Engineer: What stands out at this site is a tryptophan on the target, which the binder covers with two of its helices. The target is the rRNA maturation RNase YbeY from Hyphomicrobiales, an enzyme that helps process ribosomal RNA. The binder is a minibinder of 86 residues.

Target sequence: MIEIDLSRLSTLWPSHTELSAFCNMLLTPISTSLIYYYPNWETIQSELSLVFTDNEHITKLNSNWRGVDKATNVLSFPAYDLKIGEAPSPILGDIIFAFETIKEQAITQHKPFEHHLSHLFIHGFLHLLGFDHETEEQSDKMEPLECEILAKLHIPNPYILPENA

Starting binder sequence: MSMSPEEFRARARITLRYYLRRLERNGSGPGGALERALNSDDPEKRARARAVAEFLLKRKGFTDRQVAAILDGDREALRELWEELQ

A model of the two together, with the target as the first chain:
């Protein structure tokens, strides 16, 4: 079971209760799809820390961590350097979300805010497990899994871009 | 919104044990990149990593004093914190 520890640092976000319900809802399709890589996923006990914040706070984190003085949509801090298939117990790590960047991206990409946020949550979660997309080989594992999870939520594949003007 | 004192203590014990293992292993264990950066030989890298760790620990509900105890590795302060969490 994954225990969520959630902090809401910005009133731009829905209430703590609403965010918690949303994030816990996402854990079910994530867990179902992860059985392929984690046959014993049901036995895992771990804590996931989530921070729902703004561009100001995430820019400071991004500057300190990646040396980039710009906001980003999400940052992840894995507790362990896991390989895919290794148990993420007792701590997964931290995922940090910036409201404004996520909202701007959803508008630009013509998708519902909740669809974009769901994808970023799944993306950040898989990063905590050691999934990556820096190479074609890594992407061949991560992107199909993201799409499988999103399909269970009835969210269109984010990697198939419609033709844009 | 604050969690109950009992829920906080249970989660805090897990987090504290994670950081204590880091100190015992001198950062050479299975921990993530942030924990390795906290133990870097480069003082600027350590300071930037500390700023990130302070932010994350405060989101978990630790006070400034508790965060300092964890990150400085003050053995007496950490022992006192562990006892408080039992």
């Amino acid at each position: 079971m994954i225990e969520i520890d959630l902090s809401r640092l910005s009133t731009l976000w829905p209430s703590h209760t609403e965010l918690s319900a949303f994030c816990n809802m996402l854990l079910t399709p994530i867990s179902t799809s992860l059985i392929y890589y984690y046959p014993n996923w049901e036995t895992i006990q771990s804590e996931l820390s989530l921070v729902f914040t703004d561009n100001e706070h995430i820019t400071k984190l991004n500057s300190n961590w990646r040396g980039v003085d710009k906001a980003t949509n999400v940052l992840s801090f894995p507790a362990y350097d896991l390989k895919i298939g290794e148990a993420p117990s007792p701590i997964l790590g931290d995922i940090i979300f910036a409201f404004e960047t996520i909202k701007e991206q959803a508008i630009t990409q013509h998708k519902p805010f909740e669809h974009h946020l769901s994808h970023l949550f799944i993306h950040g979660f898989l990063h905590l497990l050691g999934f990556d997309h820096e190479t074609e080989e890594q992407s061949d594992k991560m992107e199909p899994l993201e799409c499988e999870i999103l399909a269970k939520l009835h969210i269109p594949n984010p990697y198939i871009l419609p033709e844009n003007a | 919104m604050s969690m109950s004192p009992e829920e906080f203590r249970a989660r805090a014990r897990i987090t504290l044990r994670y950081y204590l293992r880091r100190l015992e292993r001198n950062g050479s264990g299975p921990g993530g990149a942030l924990e390795r950066a906290l133990n870097s030989d480069d003082p600027e890298k350590r300071a930037r990593a500390r700023a990130v760790a302070e932010f994350l620990l405060k989101r978990k509900g630790f006070t400034d004093r508790q965060v300092a105890a964890i990150l400085d590795g003050d053995r007496e302060a950490l022992r006192e914190l562990w006892e408080e969490l039992q």

How does the starting design sit on the target?

Analyst: First, a caution: nothing here has been assayed, and both the structures and the effects on binding are a model's predictions. The target's tryptophan is Trp65. Binder residues Ala33, Leu34 and Ala37 on helix 2 cover it, as does Val52 on helix 3, which also reaches the target's Leu61 and Phe77. Nearby, Phe55 and Leu56 extend the greasy contact. Around it lie charges: the binder's Arg11 faces the target's Glu3, Asp5 and Glu47, Arg36 pairs with Asp81, and Lys60 pairs with Asp94. The loop before helix 2 adds backbone hydrogen bonds, Pro30 to Asp81 and Gly32 to Ala79.

Engineer: Take Ala33Pro + Val52Ala. Ala33 lies on Trp65, and Val52 on Leu61, Trp65 and Phe77. Tell me whether this mutant binds better or worse than the best design so far, which is still the start.

Analyst: Worse, by prediction, so the start stands. Pro33 keeps Trp65 and adds the target's Pro78, but Ala52 keeps only Trp65. The smaller side chain probably fills the greasy pocket less well, though the pair can't be separated.

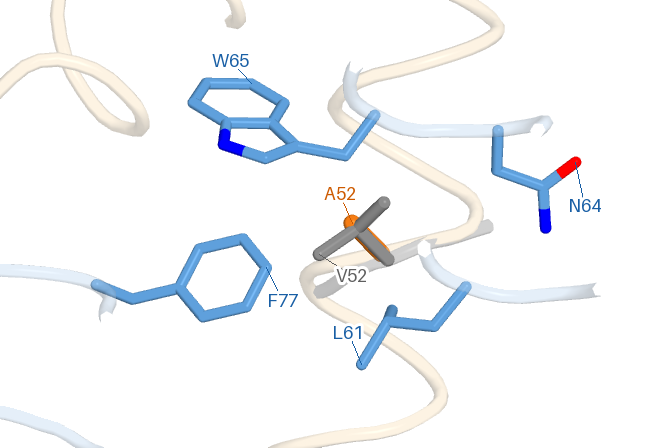
Close-up of Val52Ala, with the old side chain in gray, the new one in orange, and the target's Leu61, Asn64, Trp65 and Phe77 in blue. Here and below, any dashes link polar atoms that lie close in one sampled model; a bond that most other predictions lack is treated as absent in the text.

Engineer: Next, Ile14Leu + Pro30Ile. Ile14, on helix 1, touches the target's Pro90 and Ile91. Pro30 rests on Tyr80 and shares a backbone hydrogen bond with Asp81. Would that compromise the binder's hold?

Analyst: Yes, the hold is likely compromised, and the mutant is dropped. Leu14 keeps both of its contacts, while Ile30 loses all steady contact with the target. The lost loop contacts are the likelier cause.

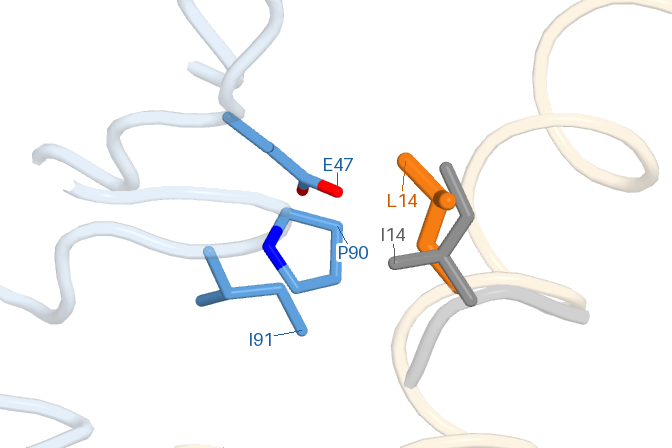
Close-up of Ile14Leu beside the target's Glu47, Pro90 and Ile91.

Engineer: Would you be able to tell me whether Thr15Glu + Pro30Phe damages the interface? Thr15, on helix 1, only grazes Glu47 and Ile91, and Pro30 has the loop contacts we just discussed.

Analyst: Yes, binding is predicted to suffer badly, and the start remains the best design so far. The model can't place either new side chain with confidence, so the contacts explain little. Putting a negative charge near the target's Glu47 may contribute, since like charges repel.

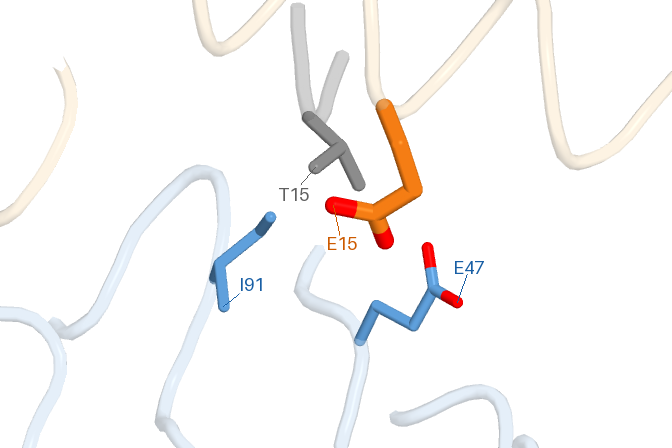
Close-up of Thr15Glu near the target's Glu47 and Ile91.

Engineer: What happens to affinity with Ala51Arg + Lys60Leu? Both sit on helix 3. Ala51 has only slight contact with Asn64, while Lys60 hydrogen-bonds to Ser49 and forms a salt bridge with Asp94.

Analyst: Predicted affinity falls a long way, so neither substitution is kept. Arg51 gains a hydrogen bond to Asn64, but Leu60 gives up both polar contacts and is left near Asp5 and Ser49. An uncharged side chain can't pair with Asp94, which is a plausible reason for the drop.

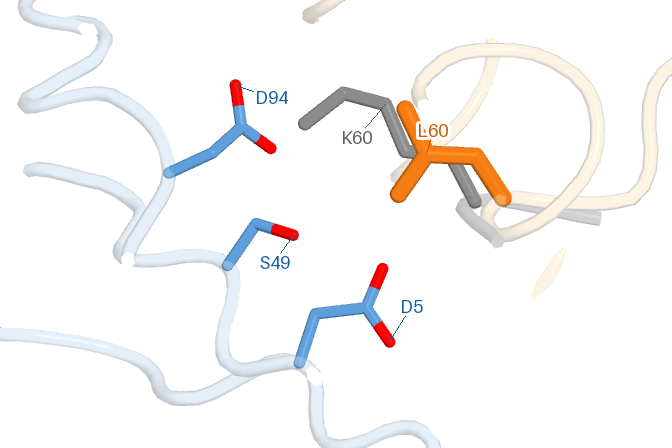
Close-up of Lys60Leu with the target's Asp5, Ser49 and Asp94.

Engineer: Does Arg48Tyr + Arg59Ser compromise recognition? Arg48 lies against Asn64. Arg59 touches Ser7, Leu9 and Val51, and its backbone hydrogen-bonds to Ser7.

Analyst: Yes, recognition is predicted to be compromised, and the start still leads. Ser59 keeps the backbone bond, Leu9 and Val51, but Tyr48 leaves Asn64 and barely meets Leu61. Elsewhere, Arg11 loses its salt bridge with Glu3. The weaker polar contacts may matter, but which substitution is to blame is unclear.

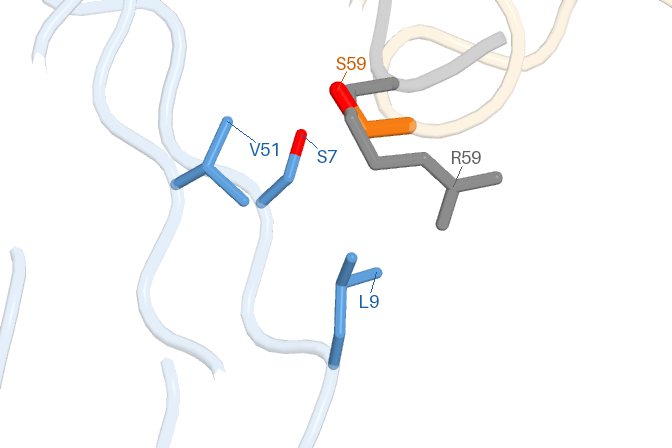
Close-up of Arg59Ser with the target's Ser7, Leu9 and Val51.

Engineer: Now the loop ahead of helix 1: Ser2Glu + Met3Arg. Ser2 touches nothing steadily, and Met3 only brushes Asp5. Tell me whether the mutant binds better or worse.

Analyst: Better, by prediction, and it becomes the best design so far. Arg3 now lies against Asp5 and forms a salt bridge with it, while Glu2 still has no steady contact. Opposite charges meeting at Asp5 probably help, even though Arg11 loses its salt bridge with Glu3.

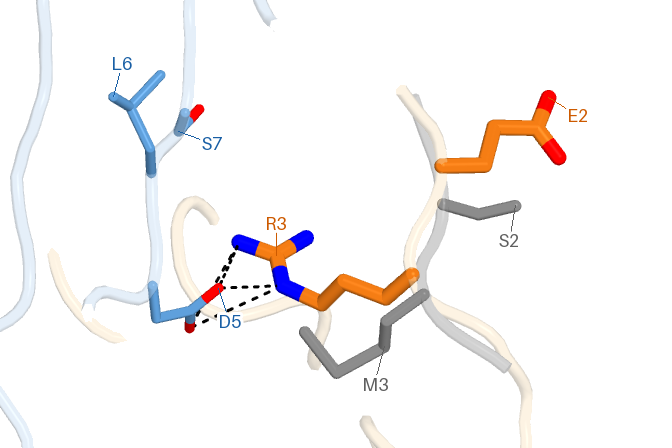
Close-up of Ser2Glu and Met3Arg with the target's Asp5, Leu6 and Ser7.

Engineer: Starting from that design, would Arg3Leu + Ala33Ile compromise the hold? Arg3 has its new salt bridge with Asp5, and Ala33 lies on Trp65.

Analyst: Yes, the hold is likely weaker, so Arg3 and Ala33 stay. Leu3 has no steady contact, while Ile33 still covers Trp65. Arg59 swings to Asp5 and Ser7, but Lys60 loses its salt bridge with Asp94. Losing the charge at position 3 is a reasonable suspect, though not an isolated one.

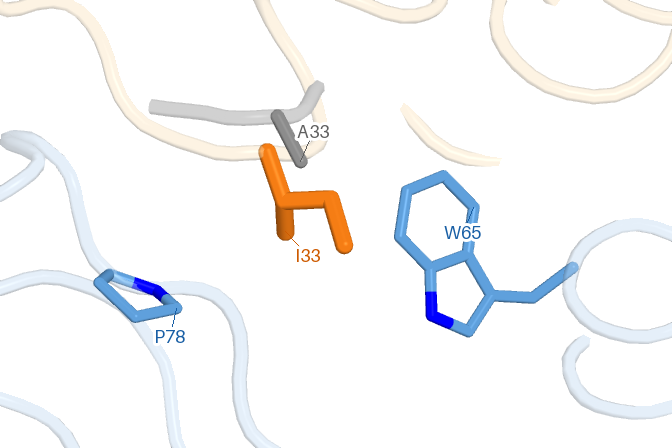
Close-up of Ala33Ile with the target's Trp65 and Pro78.

Engineer: Would you be able to tell me whether Arg11His + Arg59Ala damages the interface? Arg11 pairs with Asp5, hydrogen-bonds to the backbone of Ile4 and rests on Glu47. Arg59 lies on Ser7, Leu9 and Val51.

Analyst: No, binding likely benefits, and this mutant is the new best design so far. His11 still touches Asp5 and Glu47 and hydrogen-bonds to Glu47. Ala59 keeps Leu9 and Val51, and its backbone bonds to Ser7. Arg3 adds hydrogen bonds to Ser7 and the backbone of Leu6. With Arg3 already serving Asp5, a second arginine there may have been partly redundant.

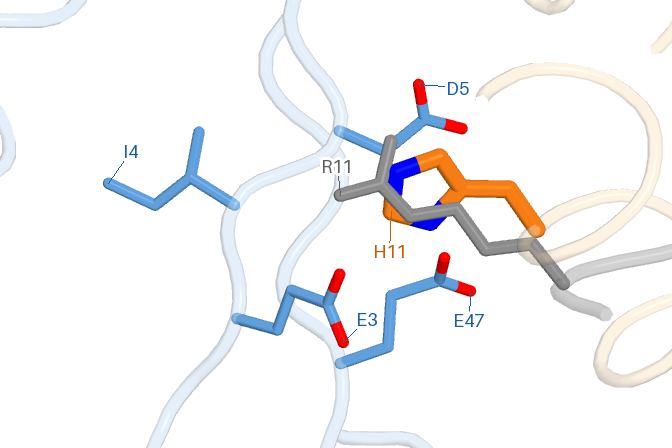
Close-up of Arg11His with the target's Glu3, Ile4, Asp5 and Glu47.

Engineer: What happens to affinity with Gly31Tyr + Ala51Pro? Gly31, in the loop, grazes Ala79, Tyr80 and Asp81, and Ala51 grazes Asn64.

Analyst: Predicted affinity holds about steady, so the mutant isn't carried forward. Tyr31 settles on Tyr80 and Pro51 on Asn64, but Pro30 loses Tyr80. The new aromatic contact may simply replace the old one.

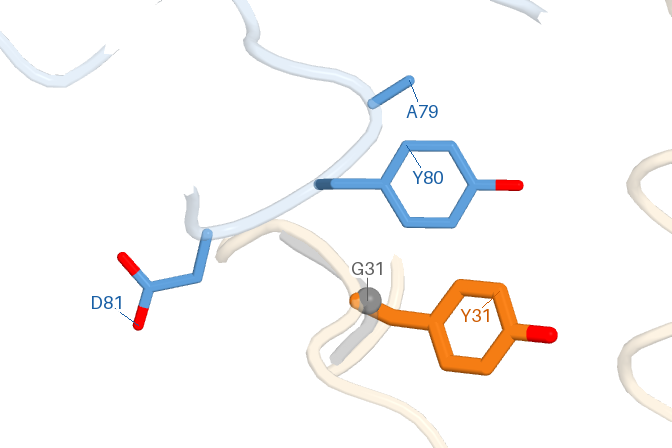
Close-up of Gly31Tyr with the target's Ala79, Tyr80 and Asp81.

Engineer: Does Ser4Thr + Ala10Lys compromise recognition? Neither old residue has steady contact with the target.

Analyst: No, recognition is predicted to be about unaffected, and the best design so far is unchanged. Lys10 forms a salt bridge with Glu3, while Thr4 touches nothing steadily. A charge pair at the edge of an interface often adds little, because both partners give up water to form it.

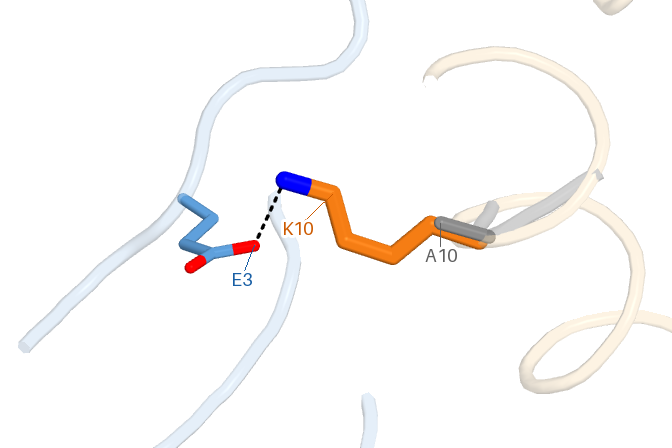
Close-up of Ala10Lys with the target's Glu3.

Engineer: Consider Pro30His + Val52Ile. Pro30 has Tyr80 and the backbone bond to Asp81, and Val52 now touches Leu61, Asn64, Trp65 and Phe77. Tell me whether binding gets better or worse.

Analyst: Neither; it is predicted to be about equal, and the mutant is not adopted. His30 loses Tyr80 but keeps the backbone bond, and Ile52 keeps all four contacts. Isoleucine is only slightly larger than valine and just as greasy, which fits.

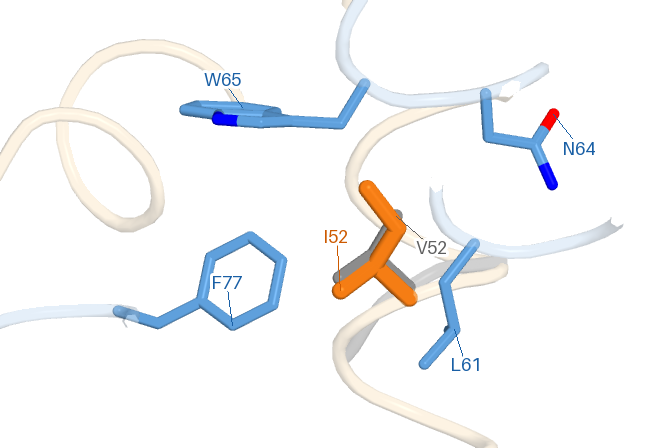
Close-up of Val52Ile with the target's Leu61, Asn64, Trp65 and Phe77.

Engineer: Would Leu34Phe + Phe55Thr compromise the hold? Leu34 covers Trp65, and Phe55 reaches Leu9, Val51, His57 and Leu61.

Analyst: Yes, very likely, with a large predicted loss, so both old residues stay. Phe34 still covers Trp65, but Thr55 keeps only His57 and Leu61. Replacing a large aromatic ring with a small, partly polar side chain probably costs greasy contact.

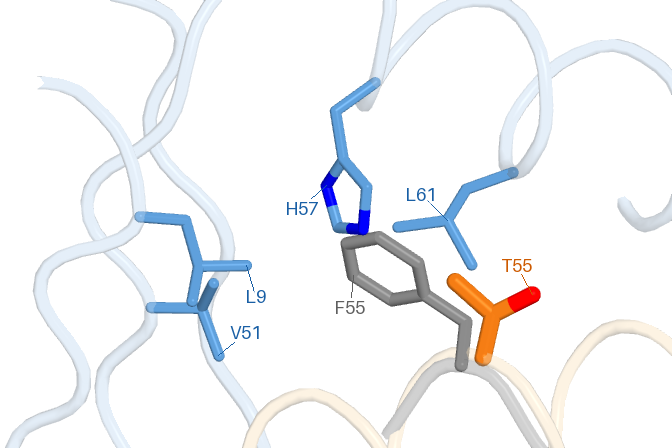
Close-up of Phe55Thr with the target's Leu9, Val51, His57 and Leu61.

Engineer: Would you be able to tell me whether Arg3Met + His11Tyr damages the interface? Arg3 holds Asp5, Ser7 and the backbone of Leu6, while His11 touches Asp5 and hydrogen-bonds to Glu47.

Analyst: Yes, binding is expected to suffer severely, and the mutant is rejected. Met3 has no steady contact, and Tyr11 keeps Asp5 but loses Glu47. Lys60 picks up Asp5 and Ser49, apparently too little to compensate for the lost polar contacts.

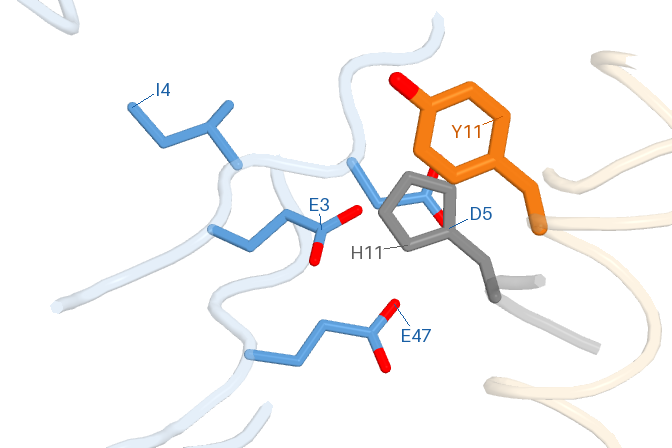
Close-up of His11Tyr with the target's Glu3, Ile4, Asp5 and Glu47.

Engineer: What happens to affinity with Gly32Tyr + Leu56Lys? Gly32 shares a backbone hydrogen bond with Ala79, and Leu56 lies on Phe77, Asp94 and Ile96.

Analyst: Predicted affinity drops sharply, and the best design so far holds its place. Tyr32 lands on Tyr80 but loses the backbone bond. Lys56 gains a salt bridge with Asp94 and loses Ile96. Either loss could contribute, and the new charge pair evidently doesn't make up for them.

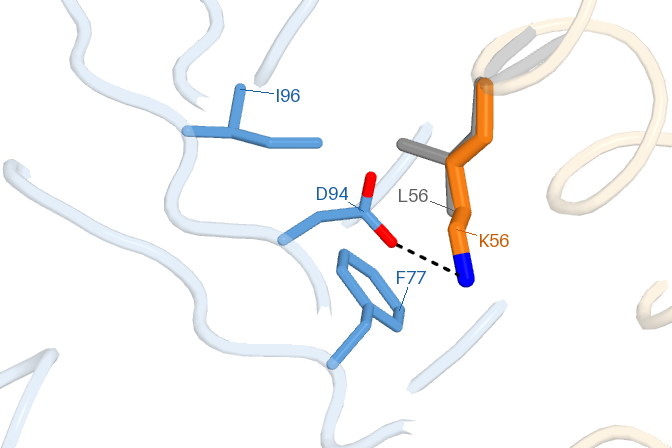
Close-up of Leu56Lys with the target's Phe77, Asp94 and Ile96.

Engineer: Does Ile14Tyr + Val52Tyr compromise recognition? Ile14 now touches Glu47 and Ile91, and Val52 has its four contacts around Trp65.

Analyst: Yes, predicted recognition is strongly compromised, so neither tyrosine is kept. The model gives no reliable position for either one, so there are no new contacts to interpret. Tyrosine is much bulkier than either old residue, and crowding is a fair guess.

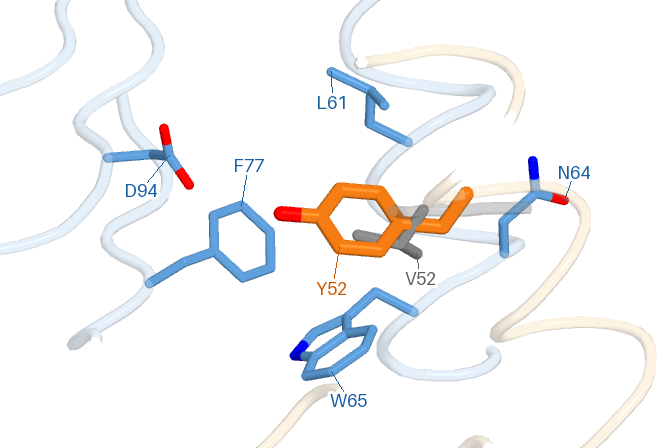
Close-up of Val52Tyr with the target's Leu61, Asn64, Trp65, Phe77 and Asp94.

Engineer: Then Arg3Met + Ala59Gln. Arg3 has its contacts with Asp5, Leu6 and Ser7. Ala59 touches Leu9 and Val51, with its backbone bonded to Ser7. Tell me whether this mutant binds better or worse.

Analyst: Worse, by prediction, and it is not carried forward. Gln59 hydrogen-bonds to Ser7 through its side chain and keeps Leu9 and Val51, but Met3 barely reaches Asp5. The lost charge pair is the more visible deficit.

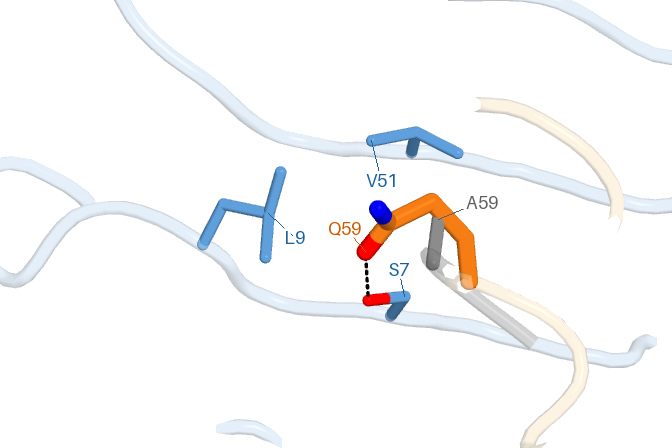
Close-up of Ala59Gln with the target's Ser7, Leu9 and Val51.

Engineer: So which design comes out on top?

Analyst: The one carrying Ser2Glu, Met3Arg, Arg11His and Arg59Ala, which is predicted to bind better than the start.

Final binder sequence: MERSPEEFRAHARITLRYYLRRLERNGSGPGGALERALNSDDPEKRARARAVAEFLLKAKGFTDRQVAAILDGDREALRELWEELQ

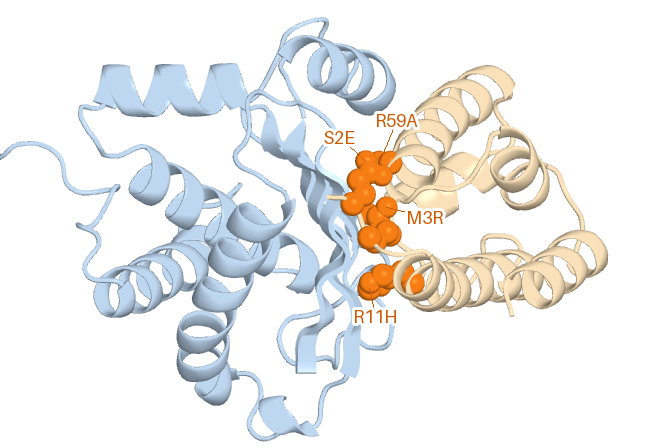
The whole final complex, with the target in pale blue, the binder in pale orange, and the side chains that differ from the start as orange spheres.

Engineer: What does this target want from a binder?

Analyst: The predictions favor a greasy core around Trp65, ringed by well-placed charges. At position 52, valine or isoleucine suits the pocket; the mutants with alanine or tyrosine there fare worse. Position 55 seems to want a large aromatic and position 56 a greasy side chain, though each was tested only alongside another substitution. Small alanine at 33 is the safest choice seen.

Near Asp5, an arginine at position 3 is favored: the mutant that gains it improves, and all three that lose it decline, always with a second change present. Histidine at 11 and alanine at 59 work well together beside it. Lysine at 60 suits Asp94.

In the loop, keep the backbone bonds of residues 30 and 32. Histidine at 30 keeps its bond and is tolerated, whereas the mutants with isoleucine or phenylalanine there do worse. Avoid adding negative charge near Glu47, bulk at position 14, or a charge in the greasy patch, and don't expect an extra salt bridge at the edge to help by itself. Because substitutions came in pairs, these are leanings, not proofs.